User: How does a small helical protein grip a surface where greasy, aromatic side chains lie among charged ones? The target is the replication protein A 14 kDa subunit, and the binder is an 89-residue minibinder.

Target: MVDVMELPKSRINASMLSQFIDRPVCFVGRLEKIHPTGKMFILSDGEGKNGTVELMEPLDEEISGIVEVVGRVTAKATIMCSSYVQFREDNNPFDLGLYNEAVKIIHEFPQFFPFRVQNES

Starting binder: SPSAEENAERIDEKARKLGFSEEQIEQFKEDAQSVEDQARKLSPEAREKLLKRIENQLDYAIERPDLAGPRVLAALLILAYALIAVAAQ

Model: It has to cover nonpolar surface without crowding it, while leaving each charge either a partner or access to water. All the structures and binding outcomes discussed here are computed, and none is measured. Each design is compared with the working design, the best so far, beginning with the starting binder.

User: What does G69Y/V72D do?

Model: It is predicted to bind far more weakly. In the starting binder, loop residue Gly69 only grazes target Arg11, while Val72 on helix 4 rests against target Tyr99. The variant cannot be placed reliably. Burying a carboxylate could be costly, as could fitting a ring where glycine was, but the two effects cannot be separated.

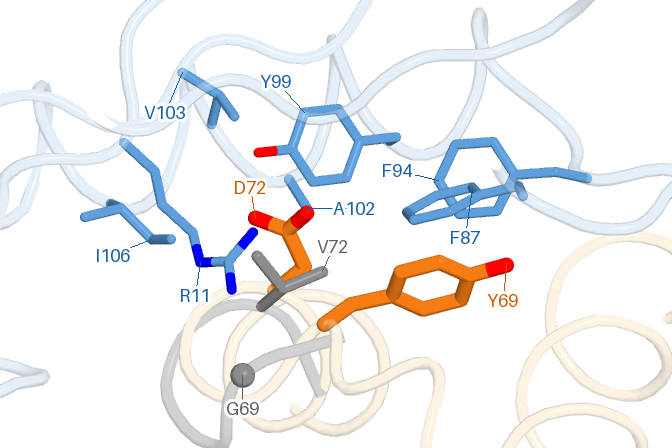
G69Y/V72D is overlaid on the earlier pose near target Arg11 and Tyr99, with old side chains gray, new ones orange and target residues blue. Throughout, dashed lines are the polar contacts of just the one model drawn; the text goes by what most predictions agree on, which may be fewer bonds.

User: And F20Y/R53M?

Model: This pair is predicted to destabilize the complex greatly. Binder Phe20, in a loop, has no lasting contact with the target, whereas Arg53 on helix 3 forms a salt bridge with target Asp95. Methionine cannot supply that charge, which makes it the likelier cause, though there is no dependable pose to inspect.

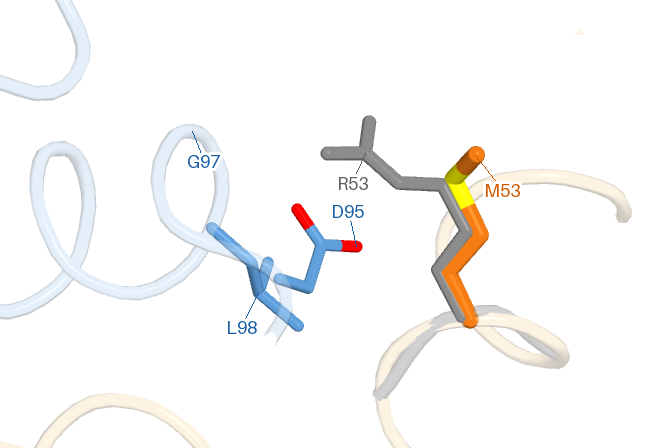
R53M is overlaid on the earlier pose beside target Asp95, Gly97 and Leu98.

User: How does V35W/I54M fare?

Model: It is far inferior by the score. Binder Val35 on helix 2 touches target Phe109 and Phe112, and Ile54 on helix 3 meets target Leu98. Both replacements are hydrophobic, yet the docking becomes uncertain. Shape may be the trouble, since tryptophan is much bulkier and methionine longer and more flexible.

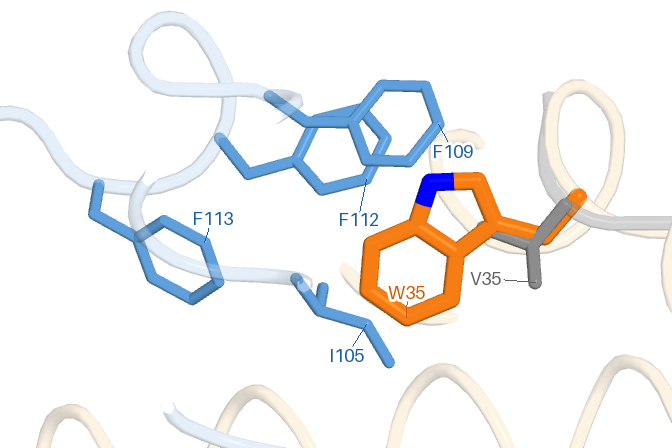
V35W is superimposed on the earlier pose among target Ile105, Phe109, Phe112 and Phe113.

User: What about R53M alone?

Model: Predicted binding is again far weaker. Methionine cannot form the salt bridge to target Asp95, and no trustworthy arrangement emerges. This substitution is therefore damaging enough without F20Y, whose own effect remains unknown.

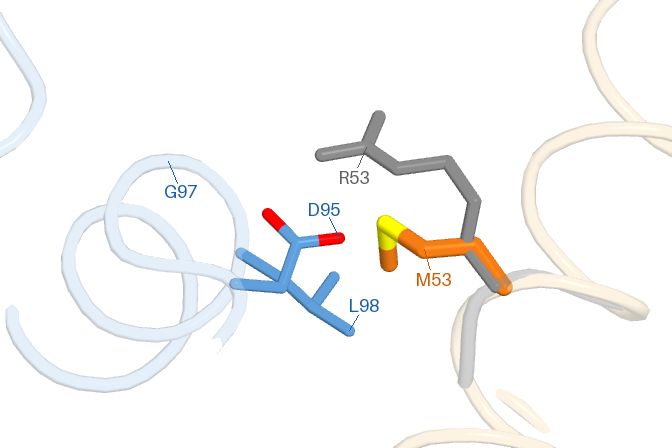
R53M alone is laid onto the earlier pose near target Asp95 and Leu98.

User: What happens with L67Q?

Model: It is predicted to bind more weakly. Binder Leu67 lies in a loop against target Phe87, and glutamine keeps that contact. A polar amide is probably a poorer partner for the ring. Other contacts also change: binder Gln38 reaches target Phe109, while binder Val35 leaves target Phe112.

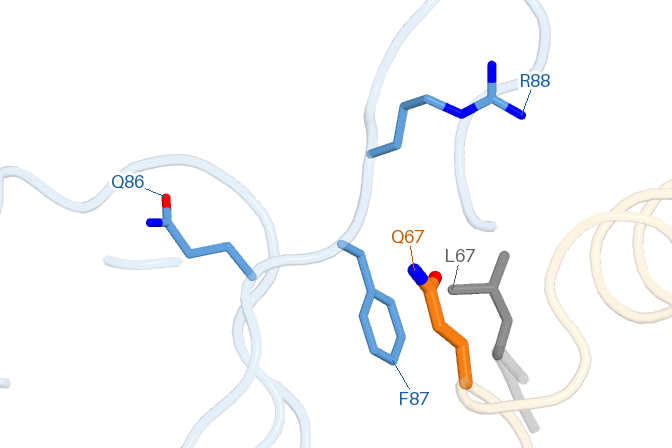
L67Q is shown with target Gln86, Phe87 and Arg88.

User: And F28A/Q57R?

Model: The prediction is a strongly destabilized complex. Binder Gln57 on helix 3 lies against target Asp95 and Leu98, while Phe28 on helix 2 makes no consistent contact across the interface. The variant's placement is unresolved. Arginine may fit poorly, or losing the phenylalanine may loosen the binder's own fold.

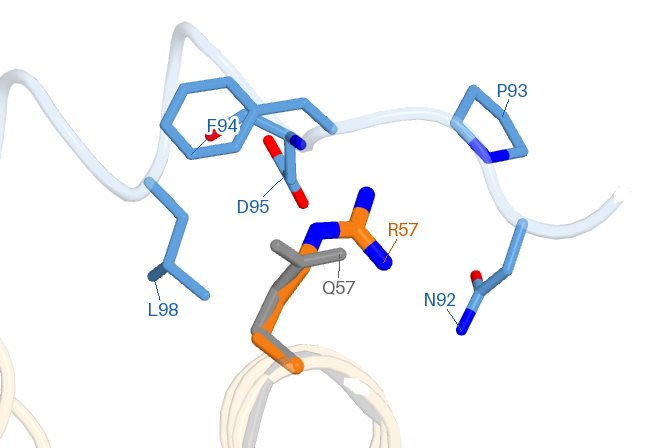
Q57R is overlaid on the earlier pose near target Phe94, Asp95 and Leu98.

User: How about L67I/I78M?

Model: That design is inferior by the score. Binder Ile67 retains target Phe87 and adds Phe94, and Met78 on helix 4 touches target Phe112 and Phe113 just as isoleucine does. Binder Val35 loses target Phe112, but other contacts form, so the interface offers no clear explanation.

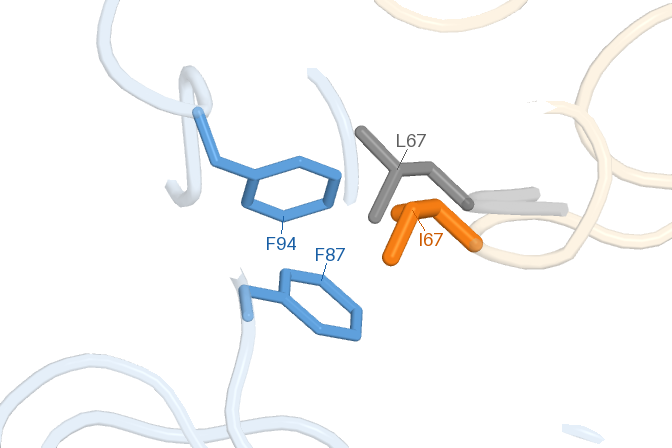
L67I is shown beside target Phe87 and Phe94.

User: What does Q57R/I78V give?

Model: It is predicted to bind much more weakly, with no reliable pose. Valine shortens the binder side chain that meets target Phe112 and Phe113, and arginine replaces the glutamine beside target Asp95 and Leu98. Both designs containing Q57R fare badly, which casts suspicion on it, but neither isolates it.

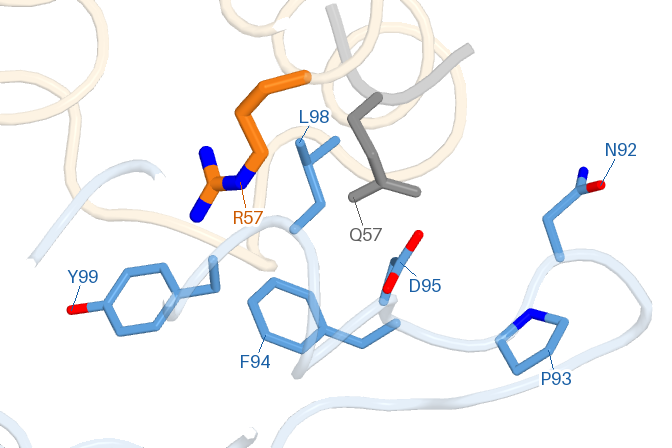
Q57R appears with target Phe94, Asp95, Leu98 and Tyr99.

User: And Y60V/R71S?

Model: By the score, it is far inferior. Binder Tyr60 on helix 3 hydrogen-bonds to the backbone of target Arg88 and leans on target Asn92, while Arg71 on helix 4 lies across target Ile106, Phe113 and Phe115. Afterward, Val60 has no regular partner, and Ser71 hydrogen-bonds to target Arg11. The binder shifts, and its Leu67 leaves target Phe87. The new bonds apparently cannot replace what the larger side chains provide.

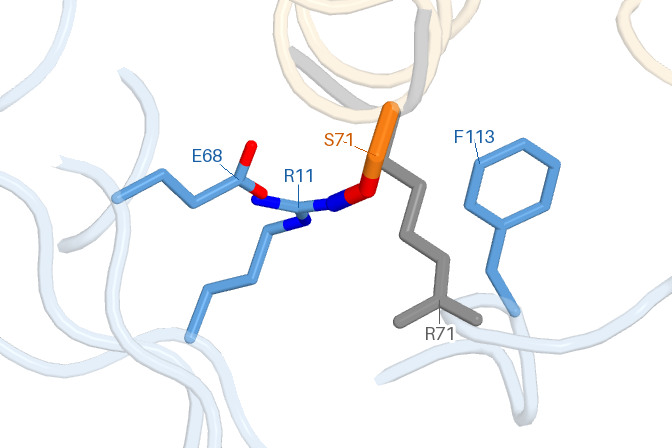
R71S is shown near target Arg11, Glu68 and Phe113, with the old binder laid onto the new pose.

User: What comes of Q57H/L76F?

Model: These substitutions are predicted to destabilize the complex severely. Binder Leu76 on helix 4 sits against target Leu98 and Ala102, and binder Gln57 touches that same leucine. Rings at these positions might crowd the target helix, although the variant's pose is too uncertain to show it.

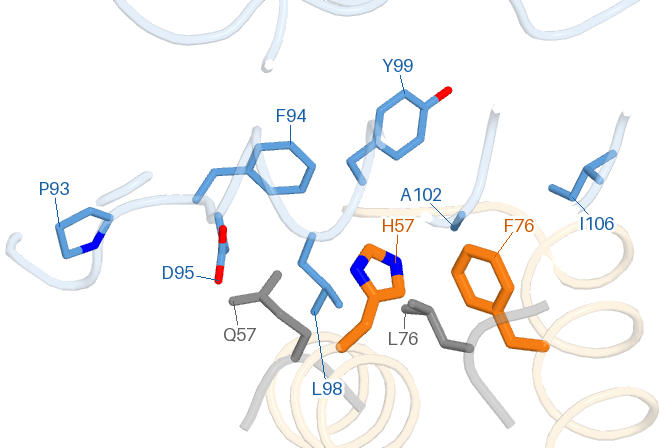
Q57H/L76F is drawn with target Phe94, Leu98, Tyr99 and Ala102.

User: And Q57H by itself?

Model: Predicted binding is essentially unchanged. Binder His57 keeps target Leu98 and trades Asp95 for Phe94. Elsewhere, binder Tyr60 loses its backbone hydrogen bond to target Arg88, while binder Val72 gains target Ala102. Histidine is tolerated, pointing to L76F or the combination as the previous design's problem. The working design keeps Gln57.

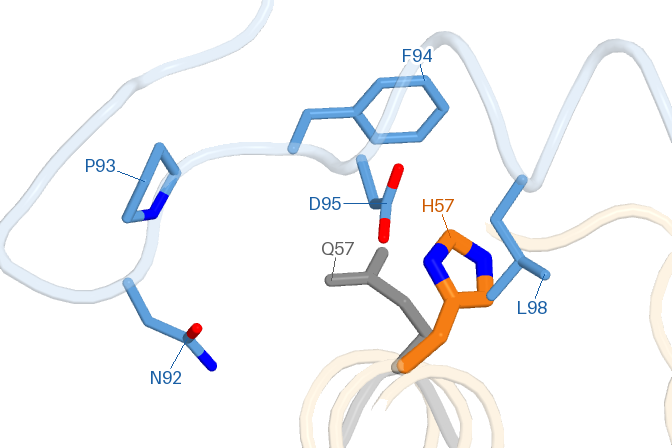
Q57H is shown near target Phe94, Asp95 and Leu98.

User: What does R53K do?

Model: It is predicted to bind far more weakly. Lysine preserves the charge with which binder Arg53 engages target Asp95, yet the complex has no convincing geometry. Together with R53M, this suggests that the site needs arginine's reach or its forked, hydrogen-bonding guanidinium group.

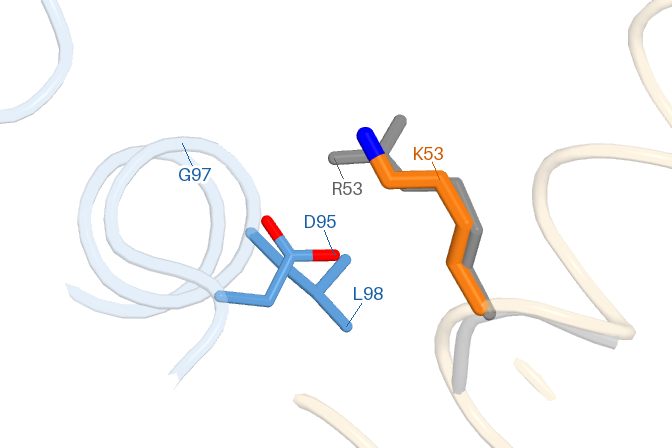
R53K is overlaid on the earlier pose beside target Asp95, Gly97 and Leu98.

User: How does G69D/P70V fare?

Model: It is predicted to bind more tightly and becomes the working design. Where binder Gly69 hardly reaches target Arg11, Asp69 lies against it and forms a salt bridge. Position 70, on helix 4, has no persistent target contact as either proline or valine. Binder Arg71 loses target Phe115, and binder Ile78 loses target Phe113. The new charge pair plausibly outweighs those losses, but its effect is not isolated, and both substitutions carry forward.

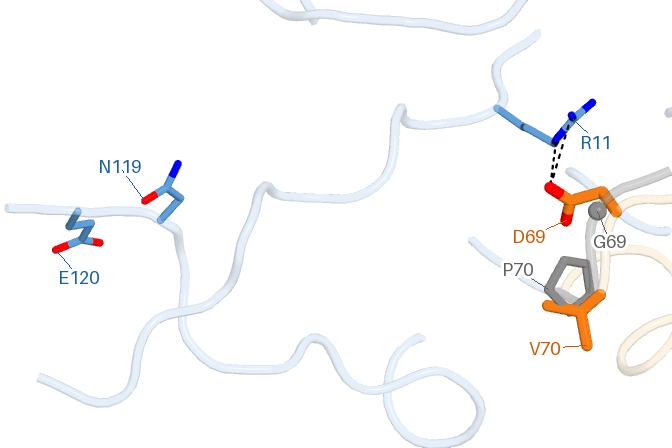
G69D/P70V is shown with target Arg11, Asn119 and Glu120.

User: What about V72N/A75M?

Model: A large destabilization is predicted. On helix 4, binder Val72 meets target Tyr99, and Ala75 nestles among target Ala102, Ile105 and Phe113. The variant finds no well-defined placement. Methionine may overfill alanine's space, while asparagine, like the earlier aspartate, puts a polar group at a nonpolar contact. Either could be responsible.

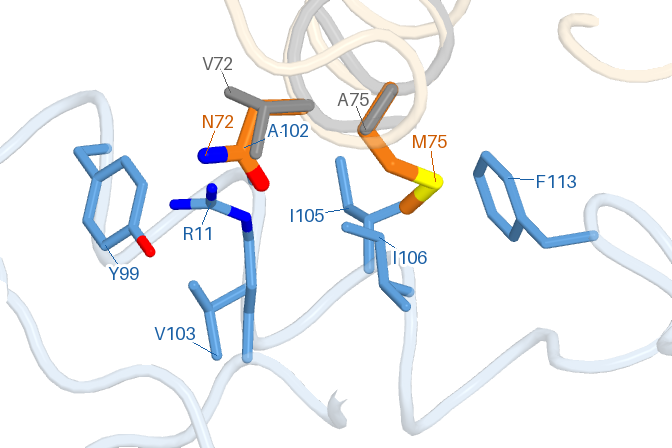
V72N/A75M is overlaid on the earlier pose near target Tyr99, Ala102, Ile105 and Phe113.

User: And L76F on this working design?

Model: It is far inferior by the score. Binder Phe76 keeps leucine's contacts with target Leu98 and Ala102 and adds Tyr99, so lost contacts do not explain the result. The rigid ring may fit awkwardly against the helix, which would also account for Q57H/L76F. Touching more residues need not mean fitting better.

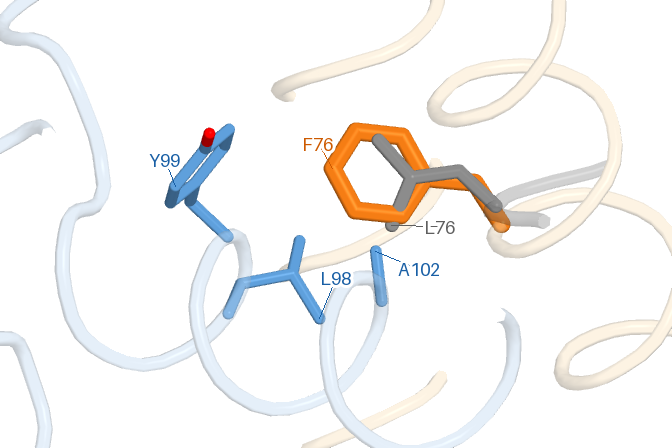
L76F is shown against target Leu98, Tyr99 and Ala102.

User: What happens with Y60H/D69N?

Model: This design is predicted to bind much more weakly. Binder His60 keeps target Asn92 but gives up tyrosine's contact with target Phe94 and its hydrogen bond to the Arg88 backbone. Binder Asn69 offers target Arg11 a hydrogen bond in place of the salt bridge. Either loss may matter, and a new salt bridge from binder Arg64 to target Asp90 apparently does not compensate.

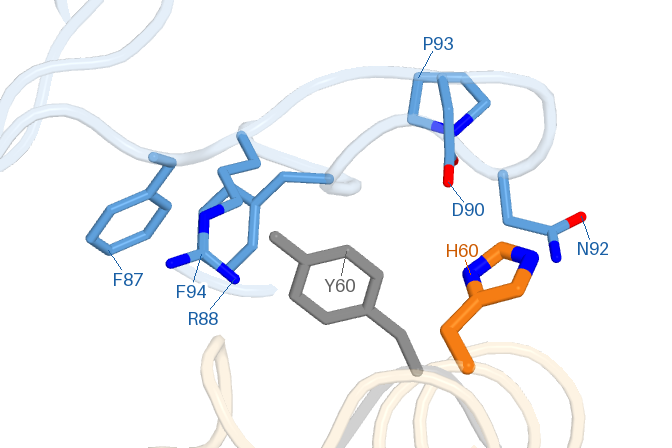
Y60H appears among target Arg88, Asp90, Asn92 and Phe94.

User: What does R64N do?

Model: It is predicted to stabilize the complex and joins the working design. Binder Arg64, in a loop, holds its positive charge close to target Arg88. Asparagine hydrogen-bonds to that arginine instead, and binder Asp66 gains a salt bridge with it. The likely benefit is that repulsion gives way to attraction, partly through a neighbor that is itself unchanged.

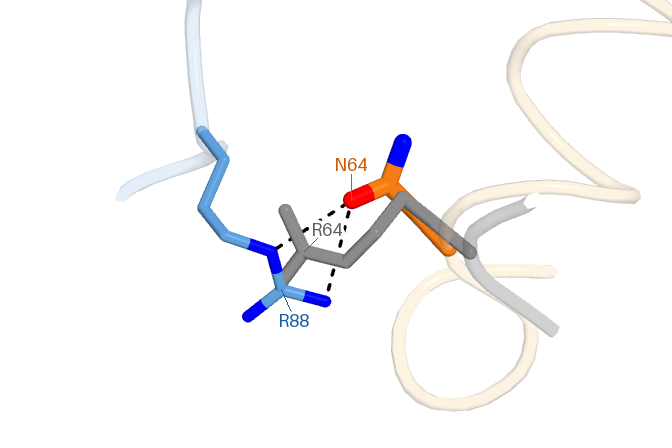
R64N is shown beside target Arg88.

User: How about D31N?

Model: It is about level by the score, so Asp31 stays. This binder position on helix 2 touches target Phe112 as either acid or amide, suggesting that its charge matters little. Binder Ile78 regains target Phe113, while binder Val35 loses target Phe112.

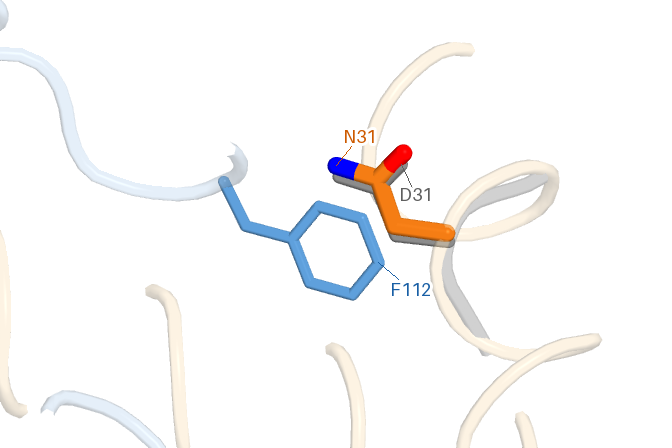
D31N is shown next to target Phe112.

User: And I78L?

Model: It is predicted to bind about as tightly, and Ile78 is retained. Binder Leu78 reaches target Phe113 in addition to Phe112, and binder Ala75 gains target Ile106, but binder Val35 again loses Phe112. The packing seems to redistribute with little net effect.

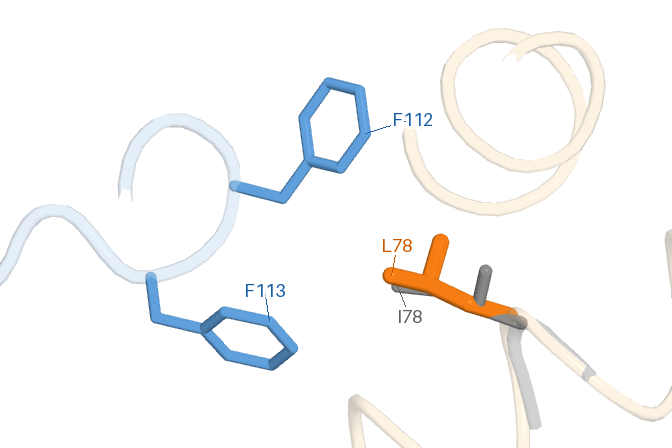
I78L is drawn with target Phe112 and Phe113.

User: Which design ranks highest overall?

Model: The one carrying R64N/G69D/P70V. It is predicted to bind far more tightly than the starting binder, and its interface is modelled with confidence.

Final binder: SPSAEENAERIDEKARKLGFSEEQIEQFKEDAQSVEDQARKLSPEAREKLLKRIENQLDYAIENPDLADVRVLAALLILAYALIAVAAQ

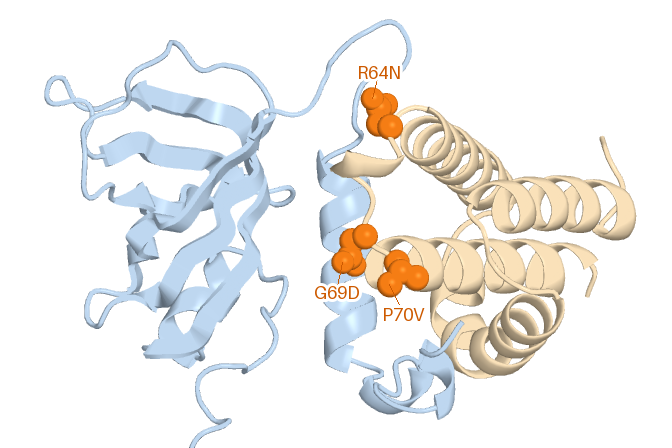
The whole final complex shows the target in pale blue and the binder in pale orange, with the R64N/G69D/P70V side chains as orange spheres.

User: What does this target want from a binder?

Model: The predictions favor a closely fitted nonpolar center. Binder Ile54, Val72, Ala75, Leu76 and Leu79 cover the target helix from Leu98 to Ile105, while binder Val35, Ala74 and Ile78 meet the target's cluster of Phe109, Phe112 and Phe113. Leucine is preferred to phenylalanine at binder position 76, and to glutamine at 67, opposite target Phe87. Extra bulk at 35 or 75 and polar groups at 72 look risky, though that evidence comes only from paired substitutions.

Around this center, the predictions favor specific partners for the target's charges. Target Asp95 calls for arginine at binder position 53, where neither lysine nor methionine serves. Target Arg88 is suited by binder Asn64 and Asp66, with no positive charge at 64. Target Arg11 pairs with binder Asp69, favored in combination with Val70. The binder's large Tyr60 and Arg71 are worth keeping, since shrinking them together shifts the pose. There is some freedom at binder positions 31, 57 and 78, which accept asparagine, histidine and leucine respectively, but arginine at 57 is best treated with caution.